# Antibody Fv variants against a Eubacteriales N-acetyltransferase

The target was an N-acetyltransferase from Eubacteriales: MIREFHKDELDAVMQLWMNAITKAHPFIPREHWLNQYRIVRNEHLSMAKTFVYGEHGRLKGFVSILEGSFIAALFVDADNWNHGIGTKLIEWCQKKYPHLEVNVYKKSENTVHFYTKHGFVVERELTNSDTCEQELFMTWKKD

The starting Fv, with its heavy (HC) and light (LC) chains each numbered sequentially, was: VH: QVQLVQSGAEVKKPGASVKVSCKASGYFFSNIAIHWVRQAPGQGLEWMGYINIKDGDTKYNEKFKGKATMTSDTSASTAYMELSSLRSDDTAVYYCARPLPEGSPFNYWGQGTTVTVSS VL: DIVMTQSPSTLSASVGDRVTITCKASQSIKKQLAWYQQKPGKAPKLLISDADILRKGVPSRFSGSGSGTEFTLTISSLQPDDFATYFCQQFKSFPWTFGQGTKLEIK

All structures and binding changes described here were computed predictions, and none was measured in the lab.

## 1. LC I53L

LC I53, in CDR-L2, rested against target H99 in the starting design. The prediction classed its replacement by leucine as affinity-enhancing, and this candidate became the working design.

Leucine kept H99 and also reached target E101 and T139, while the backbone of neighboring LC L54 gained a hydrogen bond to H99. Farther away, HC K54 formed a salt bridge with target D130, and HC F28 left target L66. Moving the branch one carbon outward probably let the side chain lie better across the target's strands.

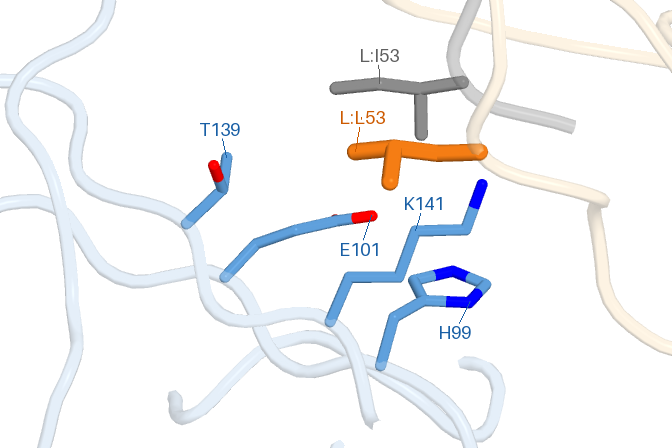
LC I53L beside target H99, E101, T139 and K141, with the old side chain in gray, the new one in orange and target residues in blue. These views use one predicted model apiece and draw its polar contacts as dashes; the text goes by what most predictions agree on, which may be fewer bonds.

## 2. HC S30T

HC S30, in CDR-H1, had no consistent contact with the target at this stage. When threonine was put there, predicted binding went down sharply, so serine stayed.

The candidate could not be placed on the target with confidence. The extra methyl group may have crowded the loop, but there were no reliable contacts to confirm this.

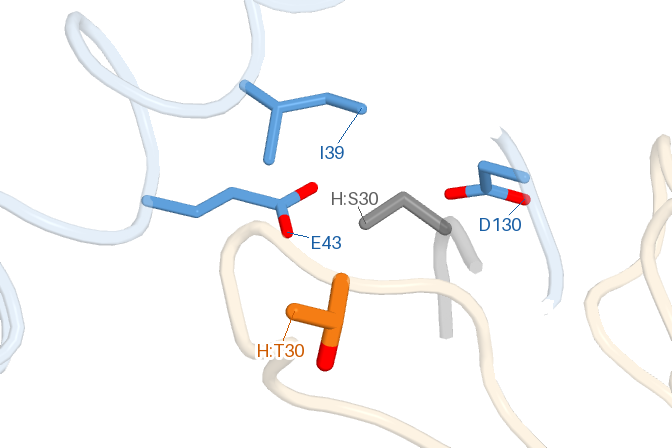
HC S30T laid onto the earlier design's pose, near target I39, E43 and D130.

## 3. LC F91Y

LC F91, in CDR-L3, lay against target R124. With tyrosine in its place, modelled binding fell steeply, and the substitution was dropped.

No dependable binding geometry emerged. Tyrosine differs only by a hydroxyl, so the tip of the ring may have lacked either room or a partner for a polar group.

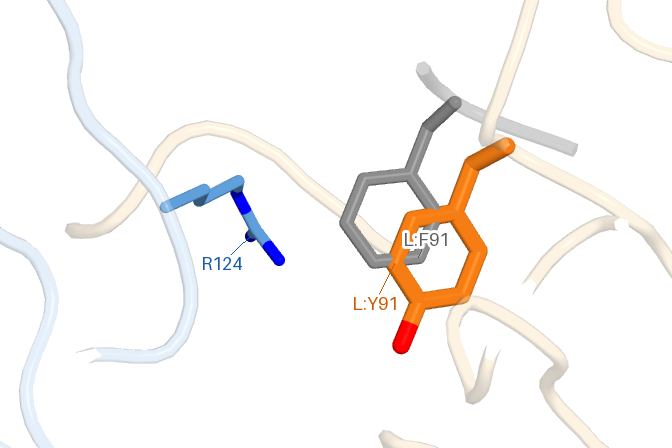
LC F91Y with target R124.

## 4. LC Q32N

The next candidate shortened LC Q32, a CDR-L1 residue that also leaned on target R124, to asparagine. This was predicted to hurt binding badly, and glutamine was retained.

The arrangement of the complex became uncertain. Since the amide was preserved, the reach supplied by glutamine's extra methylene may have been what mattered.

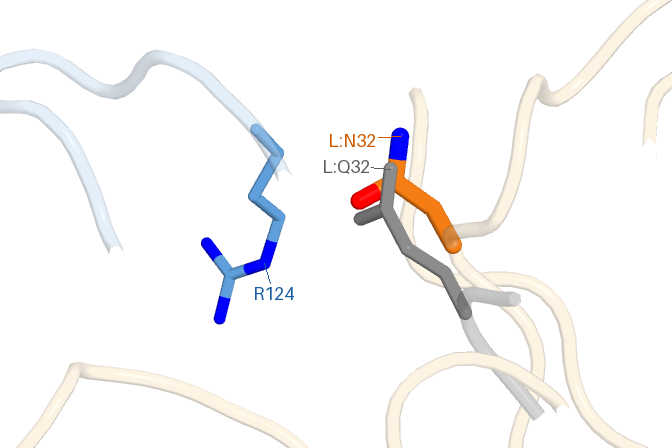
LC Q32N with target R124.

## 5. HC N52R

HC N52, in CDR-H2, only grazed S129 in a target loop. The complex bearing arginine here was predicted to be tighter than that of the working design, and HC N52R was carried forward alongside LC I53L.

Arginine settled against S129, plausibly because its long side chain spanned a gap that asparagine could not. CDR-H1 adjusted too: HC Y27 traded contact with target H44 for a backbone hydrogen bond to target E43, HC F28 packed against H44, and HC S30 hydrogen-bonded to target Q36. Some of the benefit may therefore have been indirect.

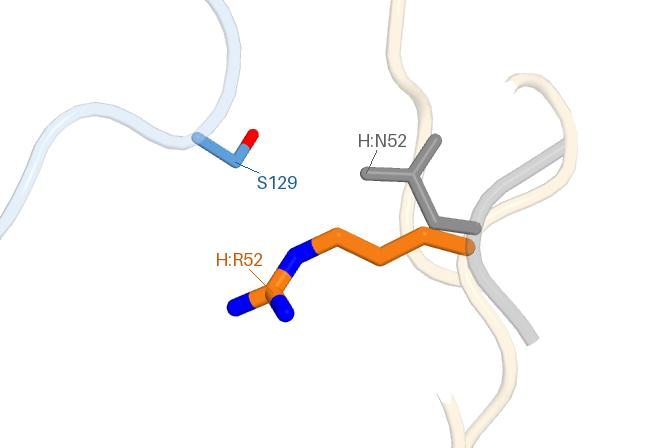
HC N52R with target S129.

## 6. HC G26Y and LC L53V

This candidate put tyrosine at HC G26, which skimmed target E43 and M47, and valine at LC L53, which now covered target H99, E101, T139 and K141. The pair was classed as strongly affinity-reducing in the prediction, and neither substitution was kept.

Tyrosine met M47, but valine held only H99. LC D50 also came close to the like-charged target E101, and CDR-H1 lost contacts with target Q36, H44 and S129. Either the shorter LC side chain or the loss of a flexible glycine could have been responsible.

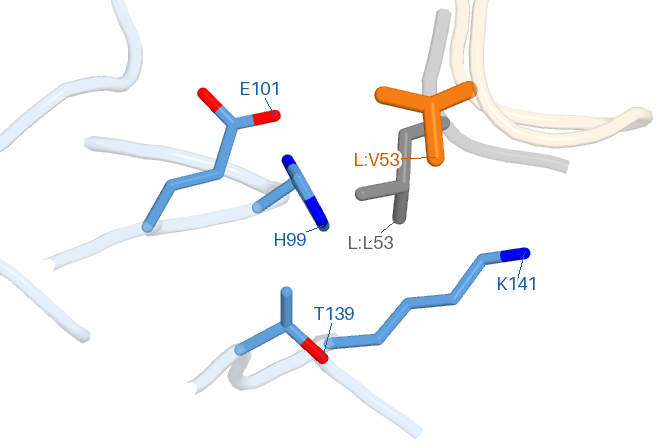
LC L53V with target H99, E101, T139 and K141.

## 7. LC L53S

Here LC L53, spanning target H99, E101, T139 and K141, was changed alone. When it became serine, computed binding went down a long way, so leucine remained.

Like valine, serine touched only H99, and LC D50 again approached target E101. Heavy-chain hydrogen bonds to target E43 and S129 disappeared. The target patch is polar, but its side chains offer carbon surfaces that leucine probably covered and serine was too small to reach.

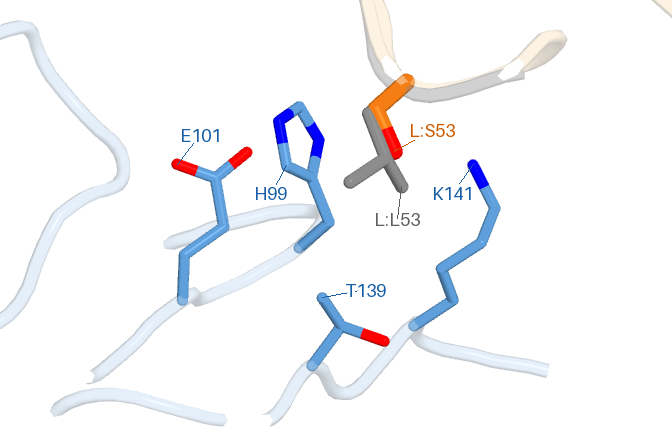
LC L53S with target H99, E101, T139 and K141.

## 8. HC F28M

HC F28, in CDR-H1, nestled among target H44, M47 and L66 and made a backbone hydrogen bond to H44. With methionine in place, predicted binding fell heavily, and the working design was unchanged.

Methionine lay against target E43 instead, and HC S30 lost its hydrogen bonds to target Q36 and D130. A flat, rigid ring seemed to fit between the target's helix and strand in a way that a flexible hydrophobic chain did not.

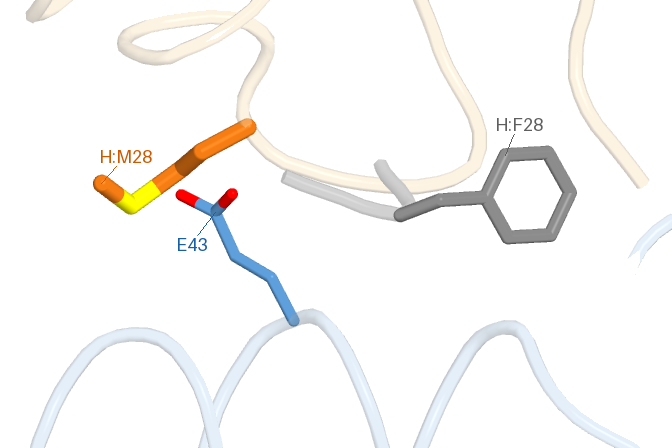
HC F28M near target E43, with the old binder laid onto the new pose.

## 9. HC S104T and LC F91S

Both residues in this candidate engaged target R124, HC S104 of CDR-H3 by a hydrogen bond and LC F91 through its ring. Changing them to threonine and serine, respectively, was predicted to hurt binding, and the pair was set aside.

Threonine preserved the hydrogen bond, whereas LC S91 made no lasting contact. The Fv shifted on the target, bringing HC E102 near the like-charged target E101 and breaking the hydrogen bonds of HC S30. Removal of the ring was a plausible cause, although neither substitution was tried alone.

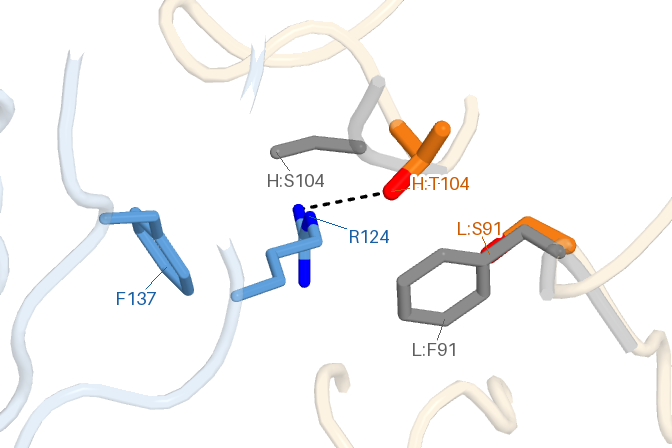
HC S104T and LC F91S with target R124 and F137.

## 10. HC G103Q and LC L53S

Glutamine replaced HC G103, whose backbone hydrogen-bonded to target R124, while serine again replaced LC L53 over target H99, E101, T139 and K141. The resulting complex was expected to be looser than that of the working design, and it was not taken further.

Glutamine kept the backbone bond and added contact with target L126, while serine merely brushed its patch. The setback was smaller than with LC L53S alone, which suggested that glutamine partly compensated. It was not tried with the leucine intact.

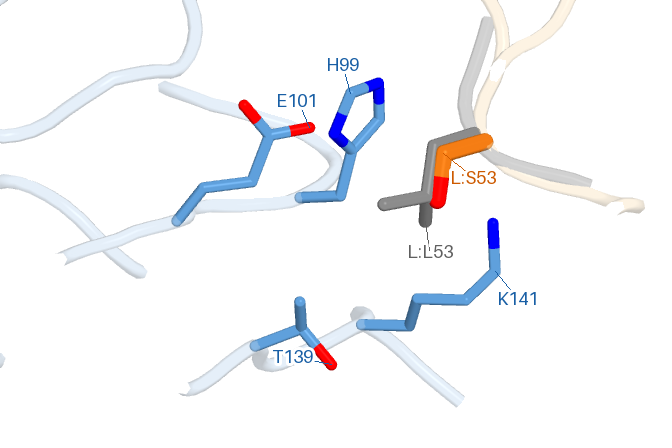
LC L53S in the paired candidate, with target H99, E101, T139 and K141.

## 11. HC S30H and LC Q32E

Histidine replaced HC S30, by now hydrogen-bonded to target Q36 and D130, and glutamate replaced LC Q32 against target R124. The computed classification was strongly affinity-reducing, and both original residues stayed.

No trustworthy complex was obtained, even though glutamate beside arginine might look like a ready salt bridge. Each position had already responded poorly to a conservative substitution, so either could have contributed.

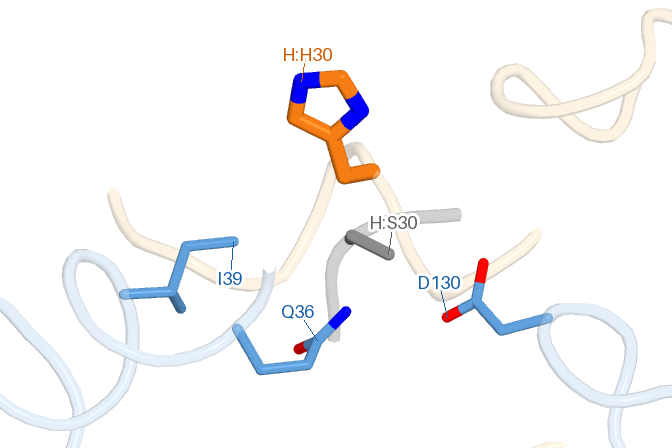
HC S30H laid onto the earlier design's pose, near target Q36, I39 and D130.

## 12. LC D52Y

LC D52, in CDR-L2, held target K141 through a salt bridge and a backbone hydrogen bond. When tyrosine was introduced, modelled binding went down, so aspartate was kept.

Tyrosine lay along K141 and hydrogen-bonded to target E123 and T139. These contacts apparently did not repay the loss of the charge pair. The distant salt bridge between HC K54 and target D130 was also lost.

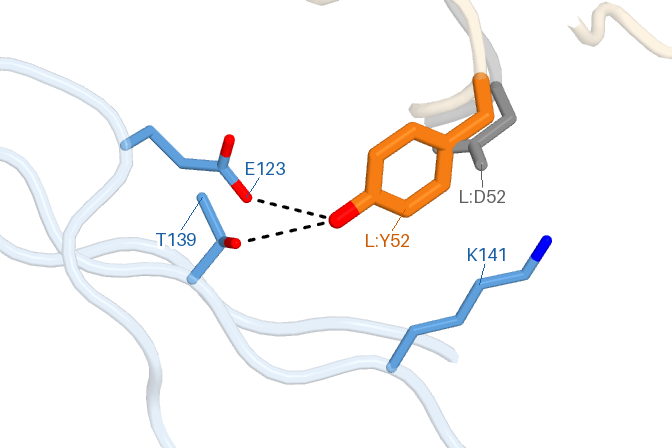
LC D52Y with target E123, T139 and K141.

## 13. LC L53R

This candidate placed a positive charge where LC L53 contacted target H99, E101, T139 and K141. With arginine there, predicted binding fell drastically, and leucine stayed.

The Fv found no convincing position on the target. Arginine could in principle pair with E101, but its length and the nearby positive K141 may have outweighed that attraction.

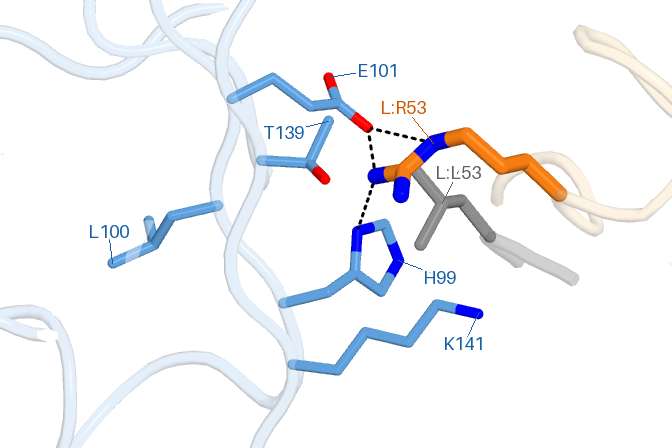
LC L53R with target H99, L100, E101, T139 and K141.

## 14. HC L100K

Next came lysine at HC L100, a CDR-H3 residue that sat against target E67. It was predicted to harm binding severely and was not adopted.

Lysine formed no stable contact, even with the acidic E67. The hydrogen bonds from HC N31 to target S129 and from HC S104 to target R124 also vanished. Leucine's contribution was probably nonpolar packing, in a place where a charge would be costly to bury.

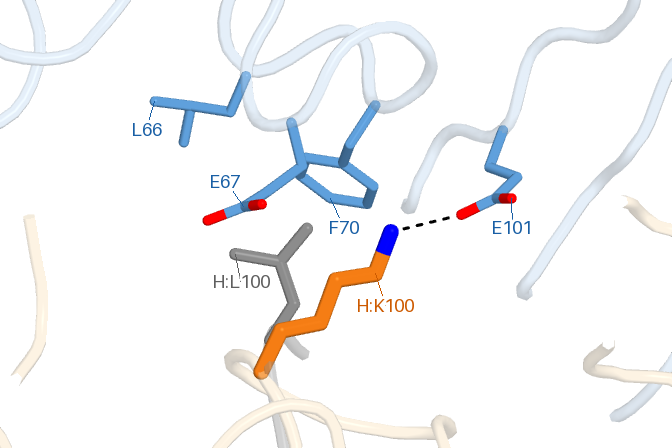
HC L100K with target L66, E67, F70 and E101.

## 15. LC L53Y

An aromatic ring was tried in place of LC L53, on the same target H99, E101, T139 and K141 surface. The tyrosine-bearing complex was predicted to be much looser, leaving the working design as it was.

Tyrosine hydrogen-bonded to E101 and packed against E101, T139 and K141, but gave up H99. LC D52 came near the like-charged target E123, and CDR-H1 lost hydrogen bonds to target Q36, E43 and S129. The larger ring may have been accommodated at the expense of the wider interface.

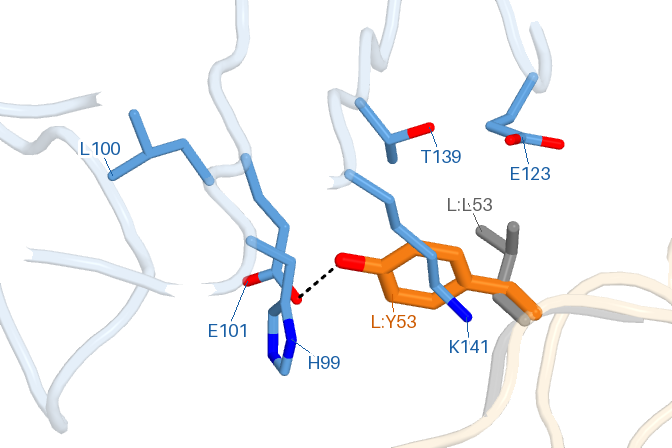
LC L53Y near target H99, E101, E123, T139 and K141, with the old binder laid onto the new pose.

## 16. HC Y27N and HC P101T

Asparagine replaced HC Y27, which met target E43 through packing and a backbone hydrogen bond, and threonine replaced HC P101, which rested on target F70 and F137. The prediction classed the pair as affinity-enhancing, and both entered the working design.

Asparagine retained only the backbone bond, and threonine only F70. Their neighbors gained contacts: HC F29 with target L66, and HC E102 through a hydrogen bond to the backbone of target S129. HC S104, however, released target R124. The loops may have settled more favorably, but the contacts gave no clear explanation, and neither substitution could be credited alone.

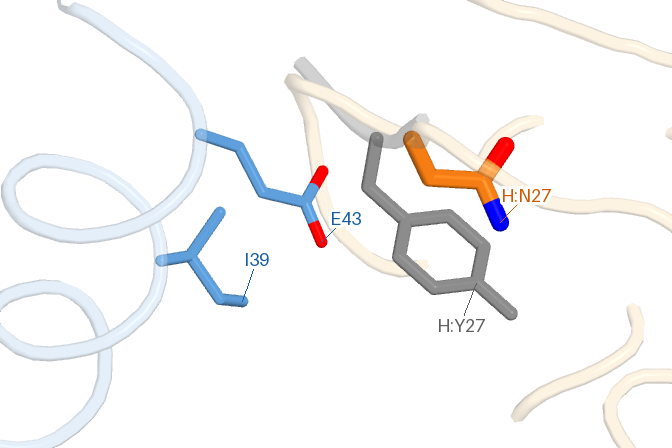
HC Y27N with target I39 and E43.

## 17. HC R52F

HC R52 lay against target S129. When it was exchanged for phenylalanine, expected binding went down steeply, so arginine remained.

The binding mode could not be established with confidence. Both asparagine and arginine had supported a complex, so this site may have suited a polar side chain better than a rigid hydrophobic ring.

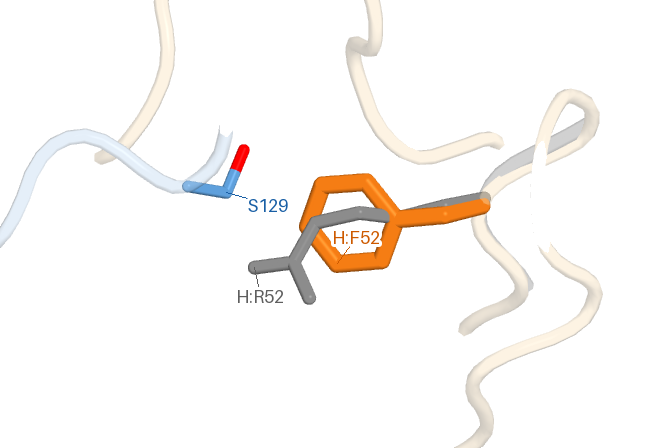
HC R52F laid onto the earlier design's pose, near target S129.

## The final design

The best design overall carried LC I53L, HC N52R, HC Y27N and HC P101T. It was predicted to bind far better than the starting Fv, and its interface was modelled with confidence.

Its sequence was: VH: QVQLVQSGAEVKKPGASVKVSCKASGNFFSNIAIHWVRQAPGQGLEWMGYIRIKDGDTKYNEKFKGKATMTSDTSASTAYMELSSLRSDDTAVYYCARPLTEGSPFNYWGQGTTVTVSS VL: DIVMTQSPSTLSASVGDRVTITCKASQSIKKQLAWYQQKPGKAPKLLISDADLLRKGVPSRFSGSGSGTEFTLTISSLQPDDFATYFCQQFKSFPWTFGQGTKLEIK

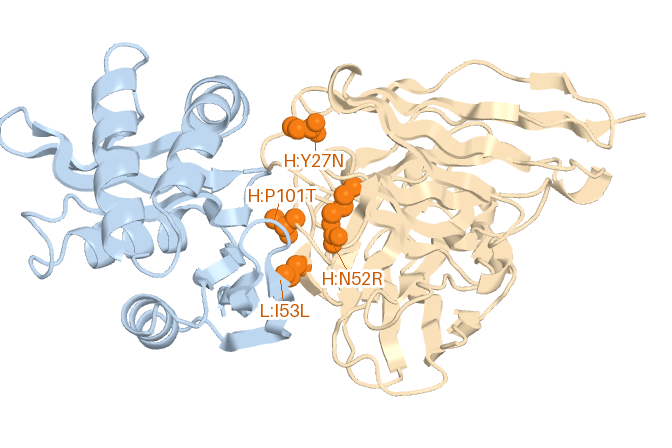
The whole final complex, with the target in pale blue, the binder in pale orange and side chains that differ from the start as orange spheres.

## What the predictions favored

On the target's strands, the predictions favored a medium-sized nonpolar side chain flanked by complementary charges. LC L53 covered target H99, E101 and T139, while LC D50, D52 and R55 paired with target R124, K141 and E101, respectively. Leucine outranked isoleucine, serine, arginine and tyrosine at LC 53. Against target R124, the preferred partners were the full-length amide of LC Q32 and the unsubstituted ring of LC F91.

In the heavy chain, the predictions favored aromatic HC F28 against target H44, M47 and L66, and nonpolar HC L100 against target E67 and F70. HC F29, T101 and Y108 added packing nearby, and HC N27, favored together with HC T101, held target E43 through its backbone. The target's S129–D130 loop was best met by polar residues: small HC S30, long HC R52 and hydrogen-bonding HC E102.

The changes to avoid were removing the ring at HC 28, enlarging HC S30, making HC 52 aromatic, giving up the LC D52 salt bridge, and replacing a packing leucine with a positive charge merely because a target glutamate lay close. Even an added methyl or hydroxyl, or a missing methylene, could carry a large predicted cost.